Side-chain substitutions in a nanobody directed at a Bacilli replication protein

A surface that mixes charged, aromatic and aliphatic side chains poses a double problem: a binder must cover the nonpolar groups while leaving the charges beside them solvated or suitably paired. The site examined here, on a replication protein from Bacilli, spread such a mixture over helices, strands and loops.

The target sequence, possibly a single domain of the protein, was: MSSLLIDEHPLVVLPSLAKEIGLNEAIMLQQIHFWISKRKHFEDGRYWVYNSYDSWAEQFPFWSKSTIIRILKRLEDRGLIESGNYNRLKIDNTKWYTVNYVKVSELPRKNTPSSQVE

The starting nanobody (VHH) was: QVQLQESGGGLVQPGGSLRLSCAASGRISRSYRNSWFRQAPGKEREFVAVAYLAVGIAFYADSVQGRFTVSRDDAKNTVYLQMNSLKPEDTAVYYCAITLYSSSSKYYTYWGQGTQVTVSS

Predicted starting complex, target first:
Amino acid sequence: MSSLLIDEHPLVVLPSLAKEIGLNEAIMLQQIHFWISKRKHFEDGRYWVYNSYDSWAEQFPFWSKSTIIRILKRLEDRGLIESGNYNRLKIDNTKWYTVNYVKVSELPRKNTPSSQVE
Amino acid sequence: QVQLQESGGGLVQPGGSLRLSCAASGRISRSYRNSWFRQAPGKEREFVAVAYLAVGIAFYADSVQGRFTVSRDDAKNTVYLQMNSLKPEDTAVYYCAITLYSSSSKYYTYWGQGTQVTVSS
């Protein structure tokens, strides 16, 4: 039995990340990382995820498309994600995203409780 | 300016292990992207691993997943590729790369010269 209140794929919120970069930004950044961890799309020495804004909206039904665009822009402006285009068809303008883990590692962090679990 | 020196290559029997080292000279930040590539004779350069050791994240090519591990020693300014359960198809020149990010969101990639790994009986 799942520990979830309802049976669906959950989104993950990291509290210290949310405090540092904003709740919406933390949710999206973590979701991008989740897809990168599936190792589906490799280009230029890194793994990527690609999604249209409509595809993102399906994963975040509580946000409008304009909200999604704004969140992604804020993440990119902070240097926490990078976008690109590695689509095979030239007419395909779907954006590809990856996490800039170096920049993520430079974010301030405090009270990491992992050593307290025994 | 950063210079990279790989070492630890050599001849090893199938099933054996080697640890490659990639020592950096010059100043590097605490956070960087470490990449490993390999190139067998007559073949294109192949991705092996990419690691972000400051956050404990690494990705490996499917062909080496579970056999290779990236680590680092900050005191020695050195990153390592531990290669276990080696197979003849792992024979290649292995290249280390380190990508550093500047404060202006530009990045610079430095490459080592390569070290030969030969797996044969």

All structures were computed, and every statement about binding rested on a predicted assessment of the interface, with nothing measured. Residues were numbered sequentially along each chain, without an antibody numbering scheme. A script chose the substitutions, always in the binder, and applied them to the incumbent, the best design up to that point.

The Y107R/Y108S mutant was predicted to bind more tightly than the starting nanobody. Neither CDR3 tyrosine had held a steady contact with the target. The new R107 formed a salt bridge with target E82, although it also lay near the like charge of target R46, while S108 remained unengaged. The salt bridge was a plausible source of the gain, but the substitutions were not tested separately. This mutant became the incumbent.

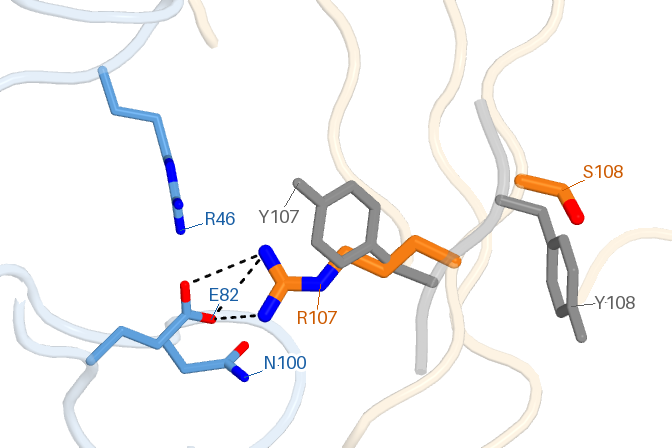
Y107R/Y108S near target R46, E82 and N100, with old side chains in gray, new ones in orange and target residues in blue. Each close-up shows one of several predicted models, with close polar atoms joined by dashes; the description keeps to bonds found in a majority of the models.

S105N, also in CDR3, tightened predicted binding. The serine had lacked a stable partner, whereas the asparagine hydrogen-bonded to target K103, probably because its longer side chain brought an acceptor within reach of the lysine. Elsewhere, binder Y101 gained a hydrogen bond to target E82, and binder F59 lost contact with target S37. The substitution was carried forward.

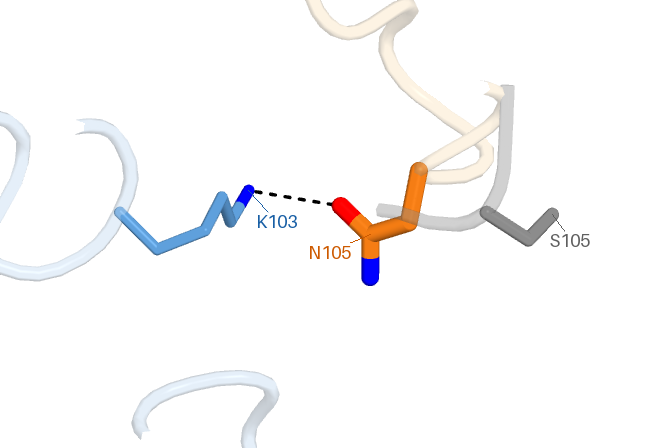
Binder S105N beside target K103.

With S31G/F59I, predicted binding was far weaker, and the nanobody could not be placed reliably on the target. In the incumbent, S31 of CDR1 had hydrogen-bonded to target S105 and the backbone of target V102, while F59 of CDR2 lay against target I36, R39, Y47 and Y101. Glycine removed the hydroxyl and isoleucine the flat ring, and either loss could have contributed. The pair was discarded.

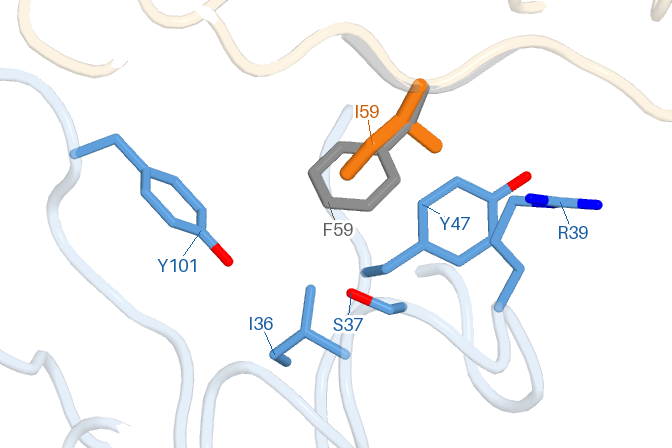
F59I among target I36, S37, R39, Y47 and Y101.

K106R left predicted binding essentially unchanged. Neither lysine nor arginine at this CDR3 position engaged the target steadily, so exchanging one positive side chain for another apparently mattered little. The neighboring binder N105 added a packing contact with target K103 without evident benefit, and the incumbent kept its lysine.

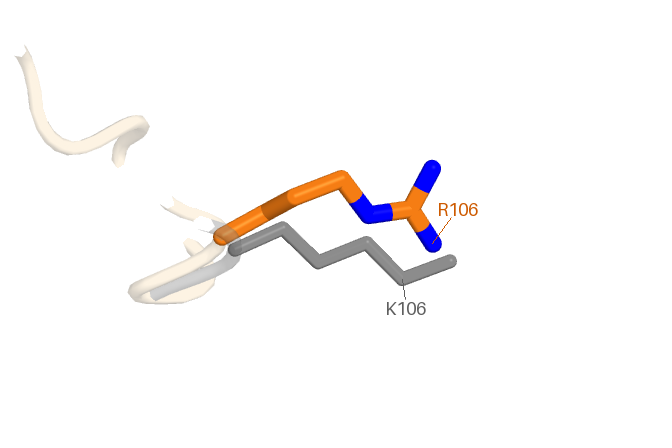
K106R, with no target residue near enough to be drawn.

The CDR3 mutant Y101F/N105F was predicted to bind much more weakly. Binder Y101 had rested against target N100 and V102 and hydrogen-bonded to E82, and binder N105 had hydrogen-bonded to target K103. A phenylalanine side chain could supply neither polar interaction, which suggested that aromatic bulk alone was insufficient here. No dependable complex emerged to show which loss mattered more, and neither substitution was kept.

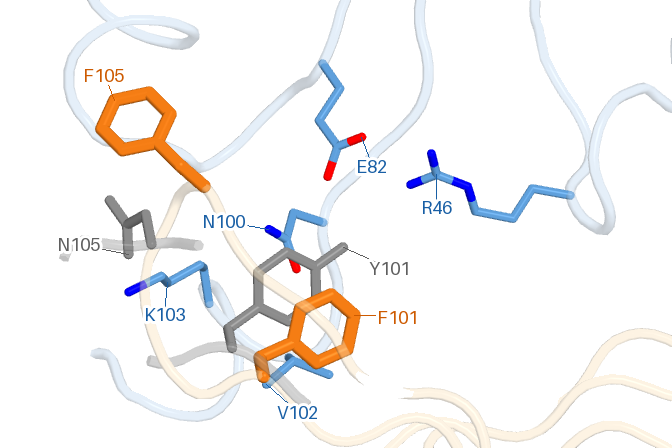
Binder Y101F/N105F with target R46, E82, N100, V102 and K103.

F59H/Y101M also gave far weaker predicted binding, leaving the binding geometry uncertain. Histidine put a smaller, more polar ring where F59 had met target I36, R39, Y47 and Y101. Methionine removed the ring and hydroxyl with which binder Y101 had engaged target N100, V102 and E82. Either change might have been costly, and the incumbent stood.

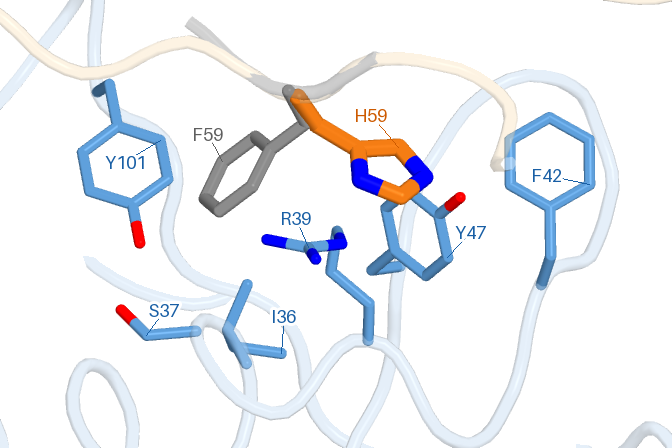
F59H with target I36, S37, R39, F42, Y47 and Y101.

The charge reversal R33E in CDR1 produced a mutant predicted to bind more tightly. The arginine had pressed against target R46, placing positive charges side by side, and the glutamate formed a salt bridge with that same residue. Replacing repulsion with attraction was the likely explanation. Binder V55 also gained contact with target Y101 and binder F59 regained target S37, while binder Y101 lost its hydrogen bond to target E82. R33E joined the incumbent.

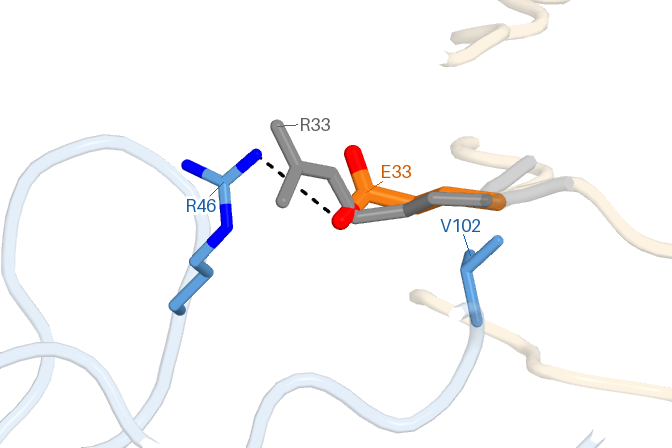
R33E alongside target R46 and V102.

For V55S/F59H, both in CDR2, the prediction was much weaker binding, with no trustworthy arrangement of the chains. V55 had contacted target Y101, V104 and S105, and F59 had covered target I36, S37, R39, Y47 and Y101. Both replacements were smaller and more polar, and presumably less suited to the nonpolar surface around target Y101. They were not retained.

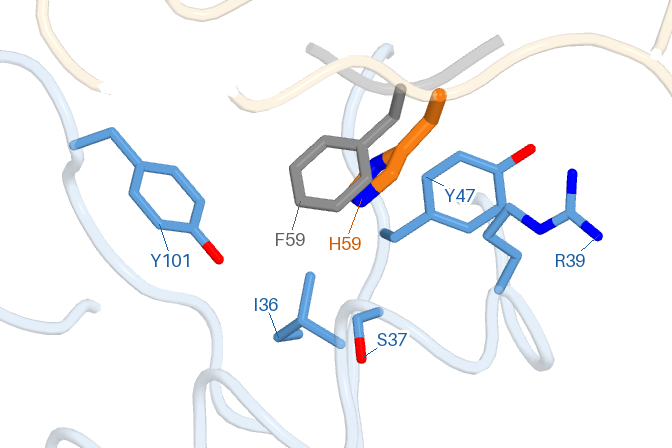
F59H shown against target I36, S37, R39, Y47 and Y101.

V50D/Y101G weakened predicted binding sharply and yielded no well-defined complex. V50 of CDR2 had only grazed target G45, whereas binder Y101 had lain against target N100 and V102. Glycine deleted that ring, and aspartate may have introduced a poorly solvated charge, but the effects could not be separated. The incumbent was unchanged.

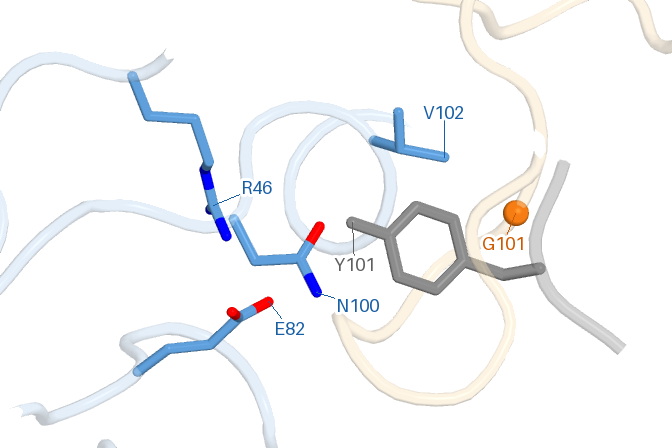
Binder Y101G near target R46, E82, N100 and V102.

The Y32L/Y52V mutant was expected to bind far more weakly, and its position on the target was unresolved. Y32 of CDR1 had made only marginal contact with target V102, while Y52 of CDR2 had leaned on target Y101 and V102. The smaller aliphatic residues may have left a gap at the interface or deprived the loops of support. Both tyrosines stayed.

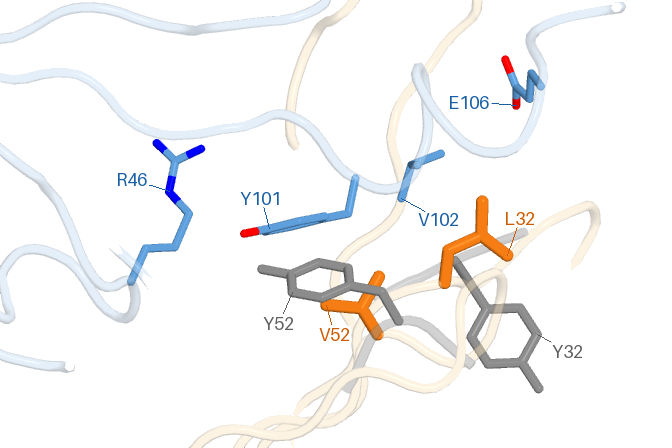
Y32L/Y52V with target R46, Y101, V102 and E106.

R107P in CDR3 was predicted to bind more weakly. In this incumbent, R107 lay near target R46 and no longer showed its salt bridge to target E82, so removing the charge might have seemed harmless. Proline made no lasting contact, binder Y101 gained a hydrogen bond to target R46, and binder F59 lost target S37. These changes did not clearly explain the decline, although proline may have constrained the loop unfavorably. Arginine was retained.

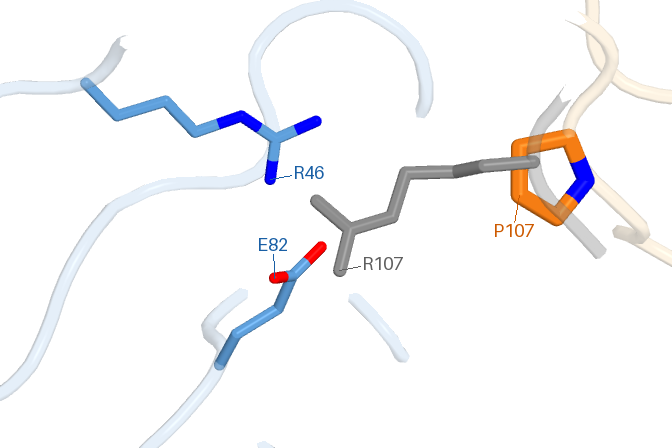
R107P next to target R46 and E82.

F59I on its own made predicted binding far weaker, and no reliable placement was found. This mutant isolated the CDR2 phenylalanine, which had spanned target I36, S37, R39, Y47 and Y101. Because isoleucine was also nonpolar, the result implied that the patch needed the breadth and flat shape of the ring in addition to its hydrophobicity. F59 remained in the incumbent.

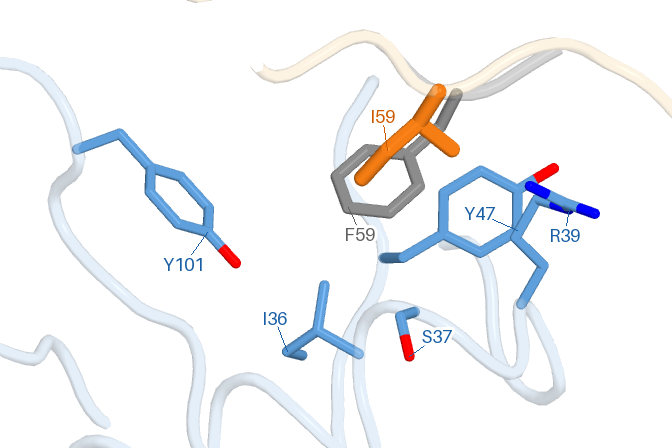
F59I facing target I36, S37, R39, Y47 and Y101.

The CDR1 pair S31E/Y32W led to weaker predicted binding. The serine's hydrogen bonds to target S105 and the V102 backbone gave way to glancing contacts between the glutamate and target V102, S105 and E106. Tryptophan, like the tyrosine before it, only brushed target V102. Binder R30 gained a salt bridge with target E106 but approached the positive target K103, and binder Y52 lost target V102. The missing hydrogen bonds were a plausible cause, though not an isolated one, and the pair was dropped.

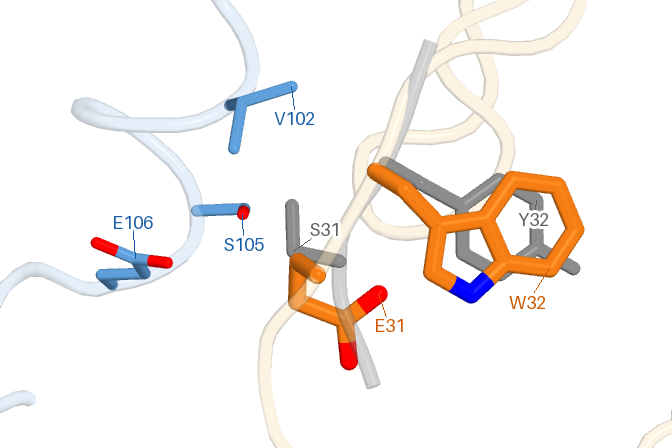
S31E/Y32W beside target V102, S105 and E106.

Y32G was predicted to bind much more weakly. Tyrosine and glycine alike made only slight contact with target V102, but their CDR1 neighbors were affected: S31 lost its hydrogen bonds to target V102 and S105, and E33 lost its salt bridge to target R46. The tyrosine therefore appeared to hold the loop in a useful shape that flexible glycine could not maintain. The substitution was rejected.

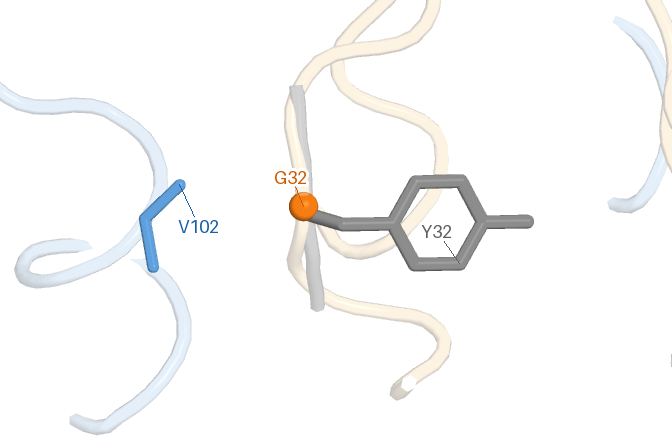
Y32G with target V102.

After I57M in CDR2, modelled binding was far weaker. Methionine still met target H33 and Y101, as isoleucine had, but the surrounding interface loosened. Binder S31 lost its hydrogen bond to the target V102 backbone, binder Y52 lost target V102, and binder F59 lost target Y101, although binder Y101 gained a hydrogen bond to target R46. The longer, unbranched side chain may have shifted how the nanobody sat. It was not adopted.

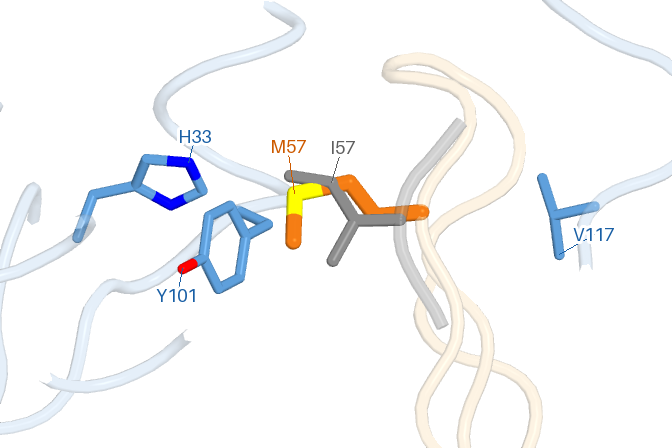
I57M among target H33, Y101 and V117.

Y32F/F59P was computed to bind far more weakly, with no credible bound structure. Y32F removed only a hydroxyl from a residue that had skimmed target V102. F59P withdrew the ring from target I36, S37, R39, Y47 and Y101 and restricted the backbone. The F59I result made proline the likelier cause, but Y32F was not tested alone. The incumbent remained in place.

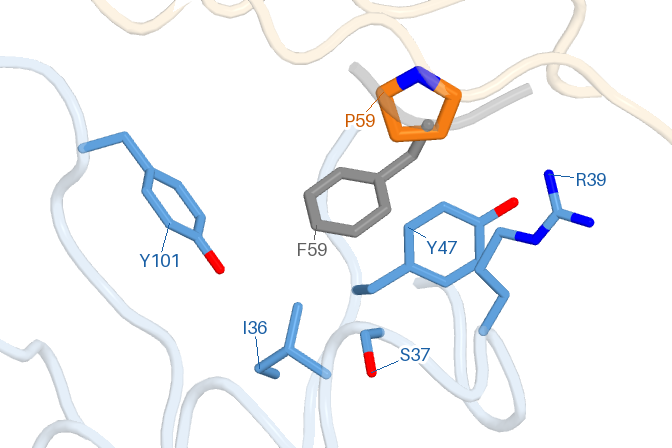
F59P with target I36, S37, R39, Y47 and Y101.

The I57V/S108L mutant was predicted to bind more tightly. Valine preserved the CDR2 contacts with target H33 and Y101, and leucine in CDR3, like serine, found no steady partner. Binder Y101 recovered its hydrogen bond to target E82, while binder E33 lost its salt bridge to target R46 and binder Y52 lost target V102. A compact, branched residue may have fitted better at position 57, but these mixed changes did not explain the gain or assign it to either substitution. Both were carried forward.

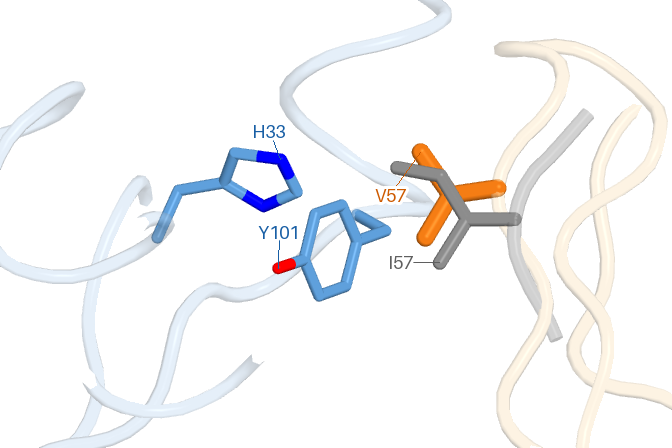
I57V against target H33 and Y101.

The best design overall thus carried R33E/I57V/S105N/Y107R/Y108L and was predicted to bind far more tightly than the starting nanobody.

Its sequence was: QVQLQESGGGLVQPGGSLRLSCAASGRISRSYENSWFRQAPGKEREFVAVAYLAVGVAFYADSVQGRFTVSRDDAKNTVYLQMNSLKPEDTAVYYCAITLYSSSNKRLTYWGQGTQVTVSS

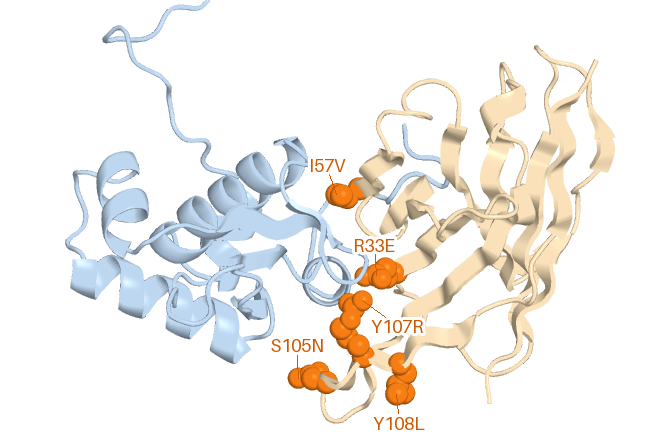
The whole final complex, with the target in pale blue, the binder in pale orange and side chains that differ from the start as orange spheres.

The final interface was modelled with confidence and extended into the nanobody framework. As at the start, binder F47 met target F42 and Y47, and target R39 was held by a salt bridge from binder D62 and a hydrogen bond from the binder Y60 backbone. The target's C-terminal tail also lay along the framework, with backbone hydrogen bonds joining binder V70 to target V117 and binder R72 to target S115. None of these positions was varied, so their contributions remained untested.

Taken together, the predictions favored a binder with phenylalanine at position 59, covering the patch around target I36, Y47 and Y101, accompanied by Y52 and compact, branched nonpolar residues at 55 and 57. Around that core they favored matched polar groups: serine at 31 for target V102 and S105, glutamate over arginine at 33 beside target R46, asparagine at 105 for target K103, and tyrosine at 101 for target E82, N100 and V102. The preferences at binder positions 31, 52, 55 and 101 rested on contacts and paired substitutions only. The changes to avoid were replacing the phenyl ring at 59, introducing methionine at 57 or proline at 107, and putting glycine at 32, where an aromatic residue appeared to support the contacts made by its neighbors.